Biochemist: A phenylalanine juts from a helix of our target, a DUF302 domain-containing protein from Rhodocyclales, and a 67-residue minibinder is modelled against it.

The target sequence is MEHRIESSQAQAEICFQFEAFAQRLGFTVLAVHDLGESMLRRGRAFDEAGVVYSLVSWPVVDVLLEHDPALVSCLPWRFAVYTRAGVSWLSFQPLQVPADTPPRLQGLLATVEEKLLQLADGLR

The starting binder is MRLTRRERRFIGEAFRVLRETGDIERAFREFVERVRGSGLPEERQFALELYALRSLLRAARRFAAAQ

A model of the two together, with the target as the first chain:
Amino acid sequence: MEHRIESSQAQAEICFQFEAFAQRLGFTVLAVHDLGESMLRRGRAFDEAGVVYSLVSWPVVDVLLEHDPALVSCLPWRFAVYTRAGVSWLSFQPLQVPADTPPRLQGLLATVEEKLLQLADGLR
Amino acid sequence: MRLTRRERRFIGEAFRVLRETGDIERAFREFVERVRGSGLPEERQFALELYALRSLLRAARRFAAAQ
């Protein structure tokens, strides 16, 4: 279930504070992909911002990978900051894991989803 | 506020100055200089200056609170 949230903040403001807010909520930013700038470097016309953050919660990753190393293919979480018609947006999805993942682990992932919602709310 | 790509880049530059220097006053001053040299209508320039000032102050306070 994808979450899409409009933000009143400029994209640059959101990105300025993103890592600090993510860290406060227990996330580590592994990578930042400025795809909007990449489009321009490729010579494409692109009038919007499009930044994707790759995130992990290490305590949760530890538990997931100890349970099943194959779950590495479901990582990391992605959180996007983009613009559409000049307005800033935030989006993310919960981690997509196999349906037979134990309920204990699915409950843990639900708490991560709650923290991602808190991150989005703080950047709205 | 709906921002054009050019206006978004003005704001992006202000945040770059803030990140590099930690100086909100300098970041805003340089933003105003860019906007006033832009050729945008005066009413739009004023709206952008108010928007950017609010944005810089809010981000600096929230960033400091997140530390």

How do they meet?

Structural biologist: That residue is target F16, and the binder's first and third helices surround it with F15, L18, R19, A59 and F63. Binder arginines R5, R9 and R58 form salt bridges with target D47, E37 and E13, respectively. All the structures and binding changes here are computed, and none is confirmed by measurement.

Biochemist: Call the best design so far the parent. Does Y to N at position 51, with R to L at position 58, strengthen binding?

Structural biologist: No, predicted binding gets far weaker. On the parent's third helix, Y51 rests against target A10 and hydrogen-bonds to its backbone, while R58 pairs with target E13. Leucine cannot make that salt bridge, but the design has no reliable placement, so I cannot apportion the loss.

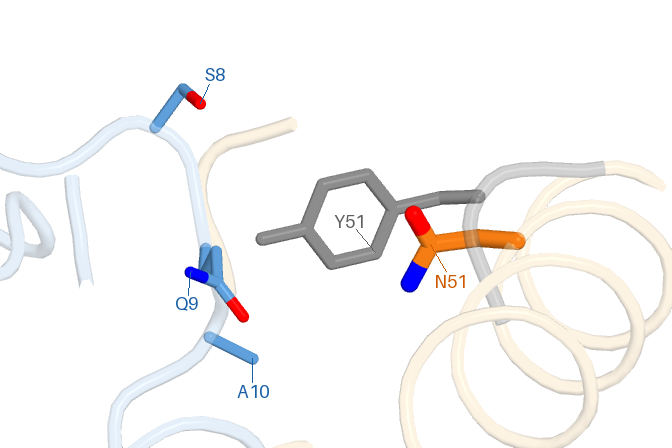
Y to N at position 51, with the old side chain gray, the new one orange, and target S8, Q9 and A10 blue. Dashes in these pictures mark polar contacts in a single prediction; the description keeps to bonds found in a majority of the models.

Biochemist: Should R to P at position 58, with R to L at position 62, bind worse than the parent?

Structural biologist: Yes, far worse by prediction. Binder R62 originally lies against target F21 and hydrogen-bonds to the backbone of target G122. The new contacts are uncertain, though losing both arginines removes polar partners for the target, and proline probably disrupts the third helix.

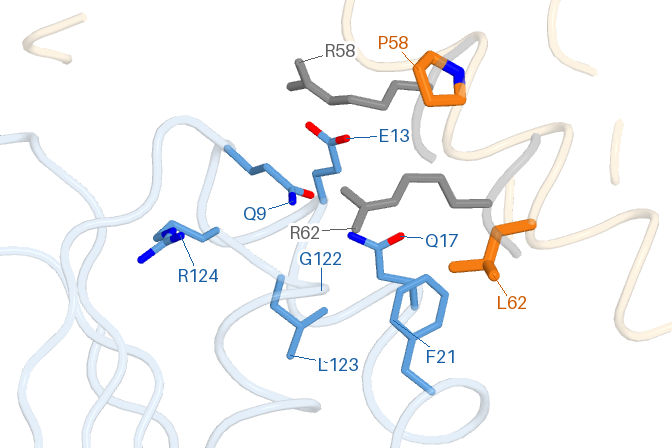
R to P at position 58 and R to L at position 62, laid onto the parent's pose, with target Q9, E13, Q17, F21, G122, L123 and R124.

Biochemist: Can M to A at position 1, with R to I at position 62, out-bind the parent?

Structural biologist: No, it is predicted to fall far short. Position 1 only grazes target G86 either way. I62 meets target Q17 instead of F21 and G122, the binder shifts, and its R9 loses target E37. That suggests position 62 is the costlier substitution.

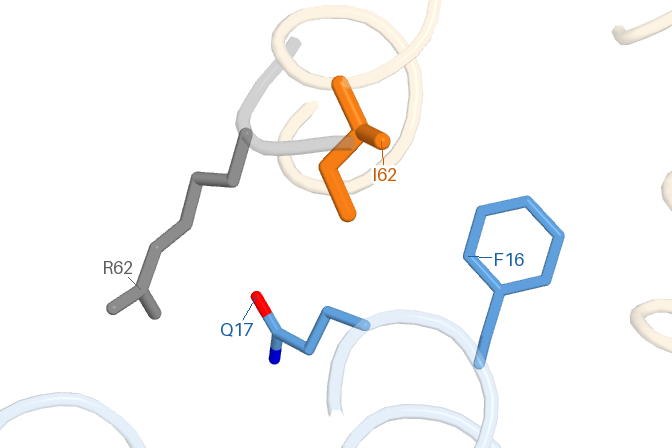
R to I at position 62, with the parent laid onto the new pose beside target F16 and Q17.

Biochemist: Does L to Y at position 18, with A to F at position 59, strengthen binding?

Structural biologist: No, computed binding gets much weaker. Both original residues touch target F16. Larger rings may crowd it, but there is no trustworthy arrangement to check that against.

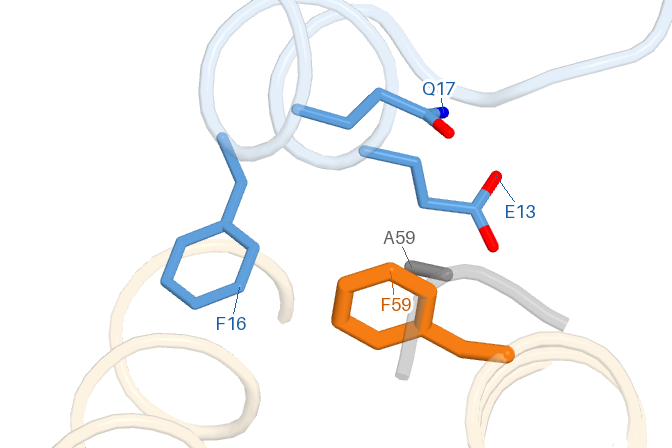
A to F at position 59, with target E13, F16 and Q17.

Biochemist: Should L to H at position 3 bind worse than the parent?

Structural biologist: Yes, it is expected to bind worse. In the binder's opening loop, L3 makes a backbone-to-backbone hydrogen bond with target G86, which H3 merely brushes. The side chain may influence how the loop lies.

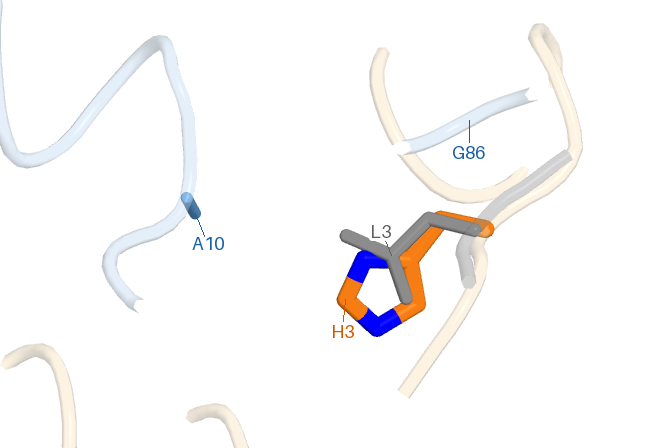
L to H at position 3, with target A10 and G86.

Biochemist: Can R to E at position 8, with A to F at position 66, out-bind the parent?

Structural biologist: No, it falls short in the prediction. Binder R8 hydrogen-bonds to the backbone of target D47 and lies along E48 and A49; E8 turns to the backbone of target Q11 and A12. F66 extends alanine's contact with target F21 to A20 and R24. Placing a negative charge near an acidic loop plausibly outweighs that extra packing.

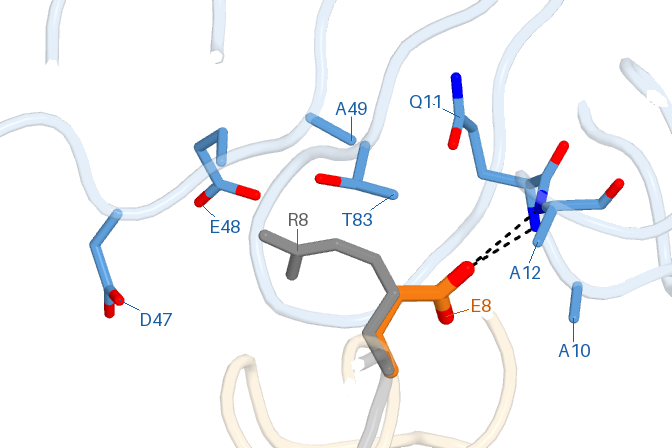
R to E at position 8, with target A10, Q11, A12, D47, E48, A49 and T83.

Biochemist: Does R to N at position 9, with F to L at position 15, strengthen binding?

Structural biologist: No, modelled binding gets far weaker. N9 gives up the salt bridge to target E37. L15 still touches target A12, E13 and F16, but binder L18 loses its hold on that phenylalanine. Either first-helix substitution could be responsible.

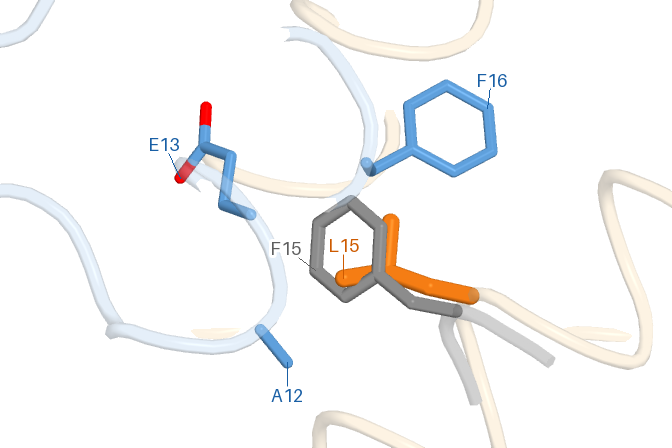
F to L at position 15, with target A12, E13 and F16.

Biochemist: Should A to G at position 66 bind worse than the parent?

Structural biologist: No, it is predicted to bind about the same. A66 leans on target F21, whereas G66 only skims target R24, so that methyl group seems to contribute little. The starting design remains the parent.

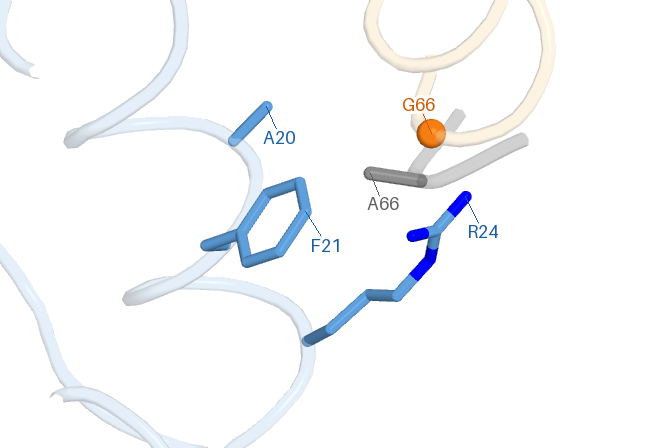
A to G at position 66, with target A20, F21 and R24.

Biochemist: Can I to V at position 24, with A to L at position 66, out-bind the parent?

Structural biologist: Yes, by prediction it can, and it becomes the parent. Binder position 24, on the second helix, has no lasting target contact either way. L66 reaches target A20 and R24, binder I11 meets target A10, and binder R62 trades packing against target F21 for a hydrogen bond to Q17. Leucine's longer nonpolar reach may help, though its effect is not isolated.

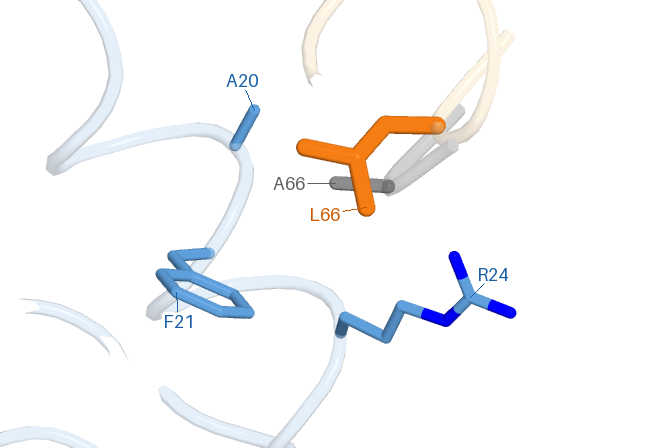
A to L at position 66, with target A20, F21 and R24.

Biochemist: Does R to V at position 2, with R to H at position 58, strengthen binding?

Structural biologist: No, predicted binding gets weaker. R2 hydrogen-bonds to the backbone of target A85 and touches V87; V2 simply rests on target G86. H58 keeps a hydrogen bond to target E13, but a mostly neutral histidine probably replaces the salt bridge poorly.

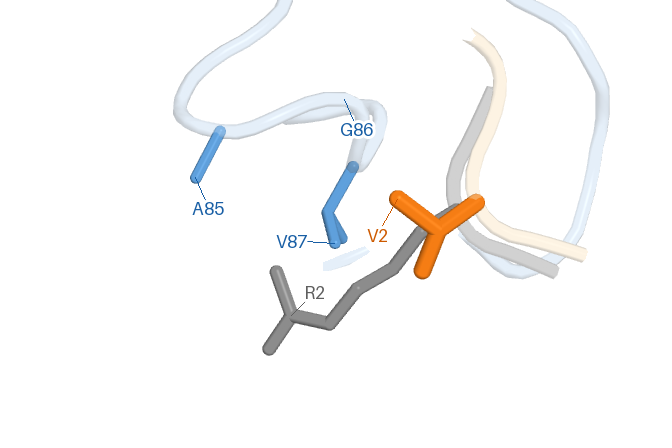
R to V at position 2, with target A85, G86 and V87.

Biochemist: Should V to L at position 24, with A to R at position 59, bind worse than the parent?

Structural biologist: Yes, it is computed to bind far worse. Binder V24 makes no steady target contact, while A59 sits against target F16. I suspect arginine is too bulky there, although this design cannot be placed with confidence.

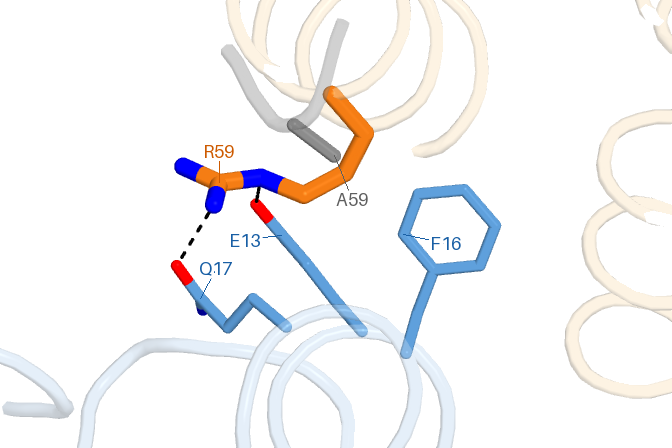
A to R at position 59, with target E13, F16 and Q17.

Biochemist: Can R to W at position 2, with L to H at position 3, out-bind the parent?

Structural biologist: No, it is expected to fall far short. W2 lies on target G86, giving up arginine's contacts with target A85 and V87. H3 keeps the backbone bond to target G86 this time, so the contacts do not fully explain so large a drop.

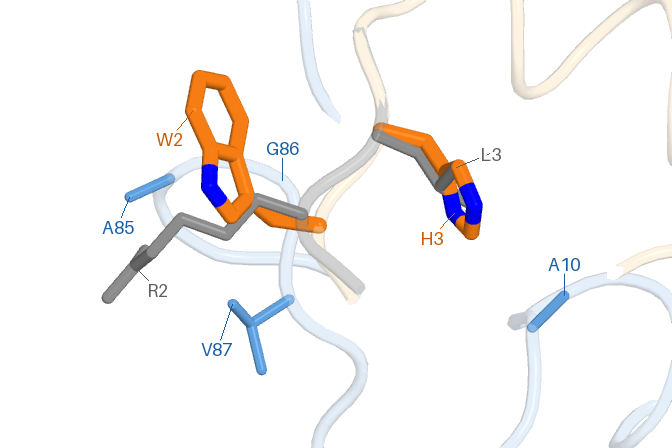
R to W at position 2 and L to H at position 3, with target A10, A85, G86 and V87.

Biochemist: Does F to V at position 63 strengthen binding?

Structural biologist: Yes, it strengthens predicted binding, and V63 is carried forward. In the parent, F63 touches only target F16; valine nestles among target F16, Q17 and A20. Binder A59 gains target Q17, and binder R62 regains target F21. The smaller side chain apparently lets the third helix seat better, despite losses elsewhere, including binder L3's backbone bond.

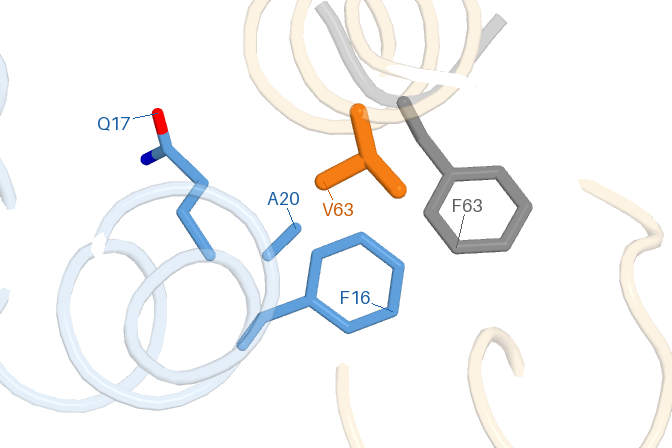
F to V at position 63, with target F16, Q17 and A20.

Biochemist: Should Y to W at position 51, with A to V at position 52, bind worse than the parent?

Structural biologist: No, it is predicted to bind better, and both substitutions stay. W51 rests on target A10 without tyrosine's hydrogen bond, while position 52 makes no steady target contact before or after. Binder R2 now touches target G86, and binder L3 recovers its bond there. The broader ring may pack better, or valine may support the binder's fold.

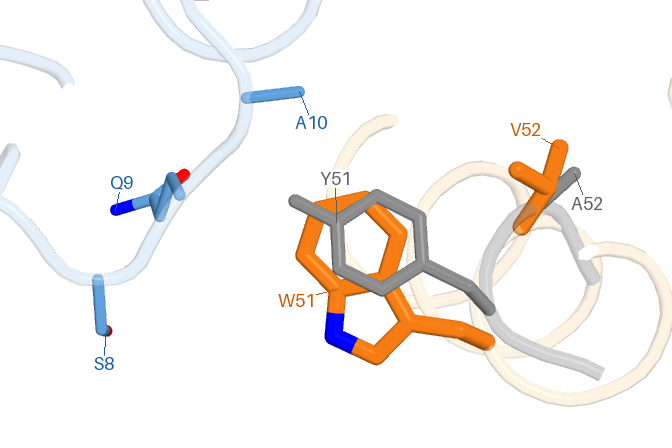
Y to W at position 51 and A to V at position 52, with target S8, Q9 and A10.

Biochemist: Can G to F at position 12, with S to N at position 55, out-bind this parent?

Structural biologist: No, its computed binding falls far short. Binder position 12 hardly reaches target A12 either way. N55 presses against target E13 without serine's hydrogen bond, and binder R2 loses target A85 and G86. The lost bonds may matter, as may the added bulk in the first helix.

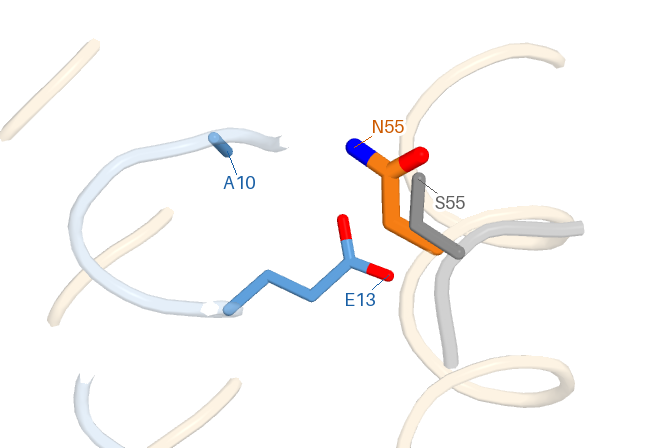
S to N at position 55, with target A10 and E13.

Biochemist: Does F to W at position 15, with A to S at position 59, strengthen binding?

Structural biologist: No, modelled binding gets weaker. Both positions keep their contacts around target E13 and F16, but binder S55 loses its hydrogen bond to that glutamate. A larger ring or an added hydroxyl may disturb this close fit.

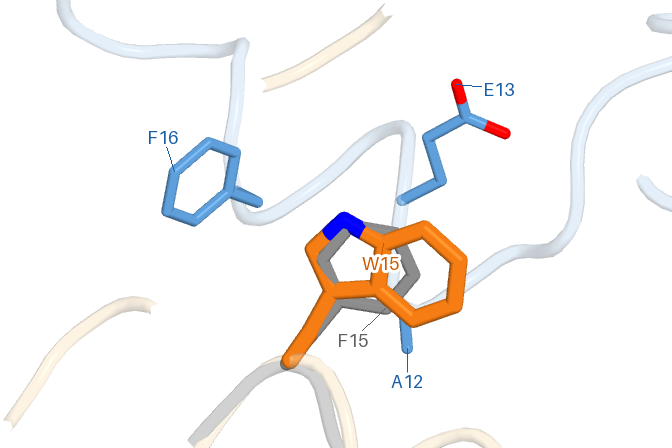
F to W at position 15, with target A12, E13 and F16.

Biochemist: Should F to A at position 15 bind worse than the parent?

Structural biologist: Yes, worse by prediction. The ring spans target A12, E13 and F16, whereas alanine reaches only F16. The binder shifts and its opening loop releases target A85 and G86. New contacts elsewhere do not appear to compensate, suggesting that the ring helps position the first helix.

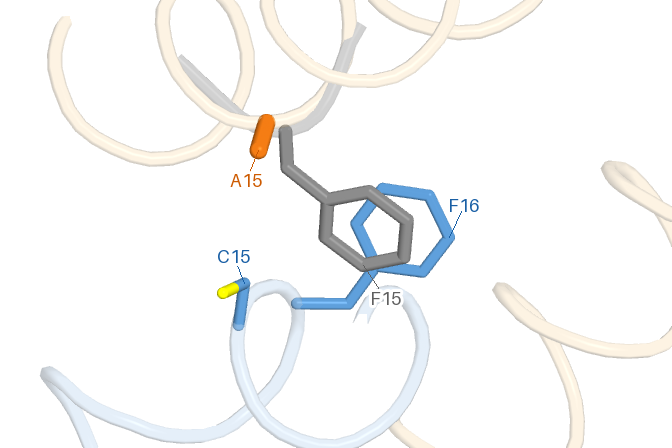
F to A at position 15, with the parent laid onto the new pose beside target C15 and F16.

Biochemist: Can R to K at position 19 out-bind the parent?

Structural biologist: No, the prediction is a tie, so R19 stays. Lysine keeps the contact with target F16 but drops the hydrogen bond to the backbone of target C15. That bond seems dispensable.

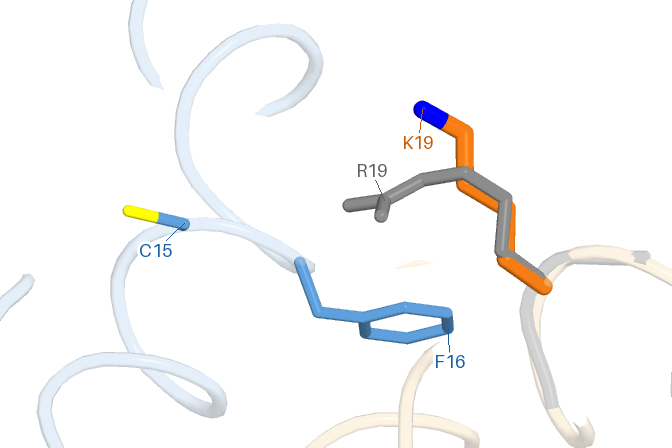
R to K at position 19, with target C15 and F16.

Biochemist: Does R to L at position 5, with I to L at position 11, strengthen binding?

Structural biologist: No, binding is expected to weaken. R5 lies along target L40 and pairs with D47, while L5 only grazes target F46 and D47. L11 contacts target A12 more firmly than isoleucine does, but probably cannot repay the lost salt bridge.

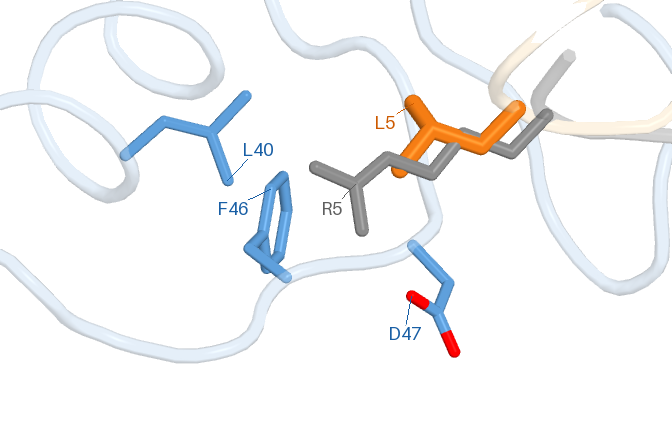
R to L at position 5, with target L40, F46 and D47.

Biochemist: Which design comes out best overall?

Structural biologist: The one carrying V24, W51, V52, V63 and L66. It is predicted to bind far better than the start, with a confidently modelled interface.

Its sequence is MRLTRRERRFIGEAFRVLRETGDVERAFREFVERVRGSGLPEERQFALELWVLRSLLRAARRVAALQ

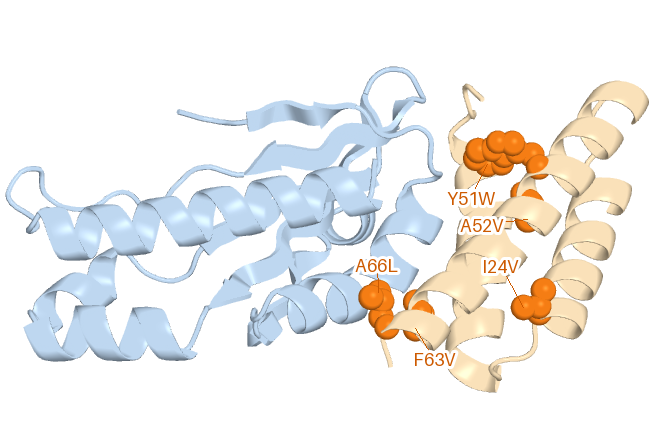
The whole final complex, with the target pale blue, the binder pale orange, and side chains that differ from the start as orange spheres.

Biochemist: So what does this target want from a binder?

Structural biologist: The predictions favor a snug, largely nonpolar surround for target F16, built from binder F15, L18, A59 and V63, with arginine or lysine at 19. Size matters in both directions: phenylalanine is preferred to alanine at 15, but valine to phenylalanine at 63. At the edges, they favor W51 against target A10 and L66 against target A20, F21 and R24, though each arrives with a companion substitution.

They also favor keeping binder R5, R9 and R58 opposite target D47, E37 and E13, with S55 hydrogen-bonding to that last glutamate. Binder R2, L3 and R8 hold the backbone of the target's loops. They disfavor histidine at 3 and, on the evidence of paired substitutions, stripping or reversing those positive charges, replacing R62 with a nonpolar residue, or putting anything larger than alanine at 59.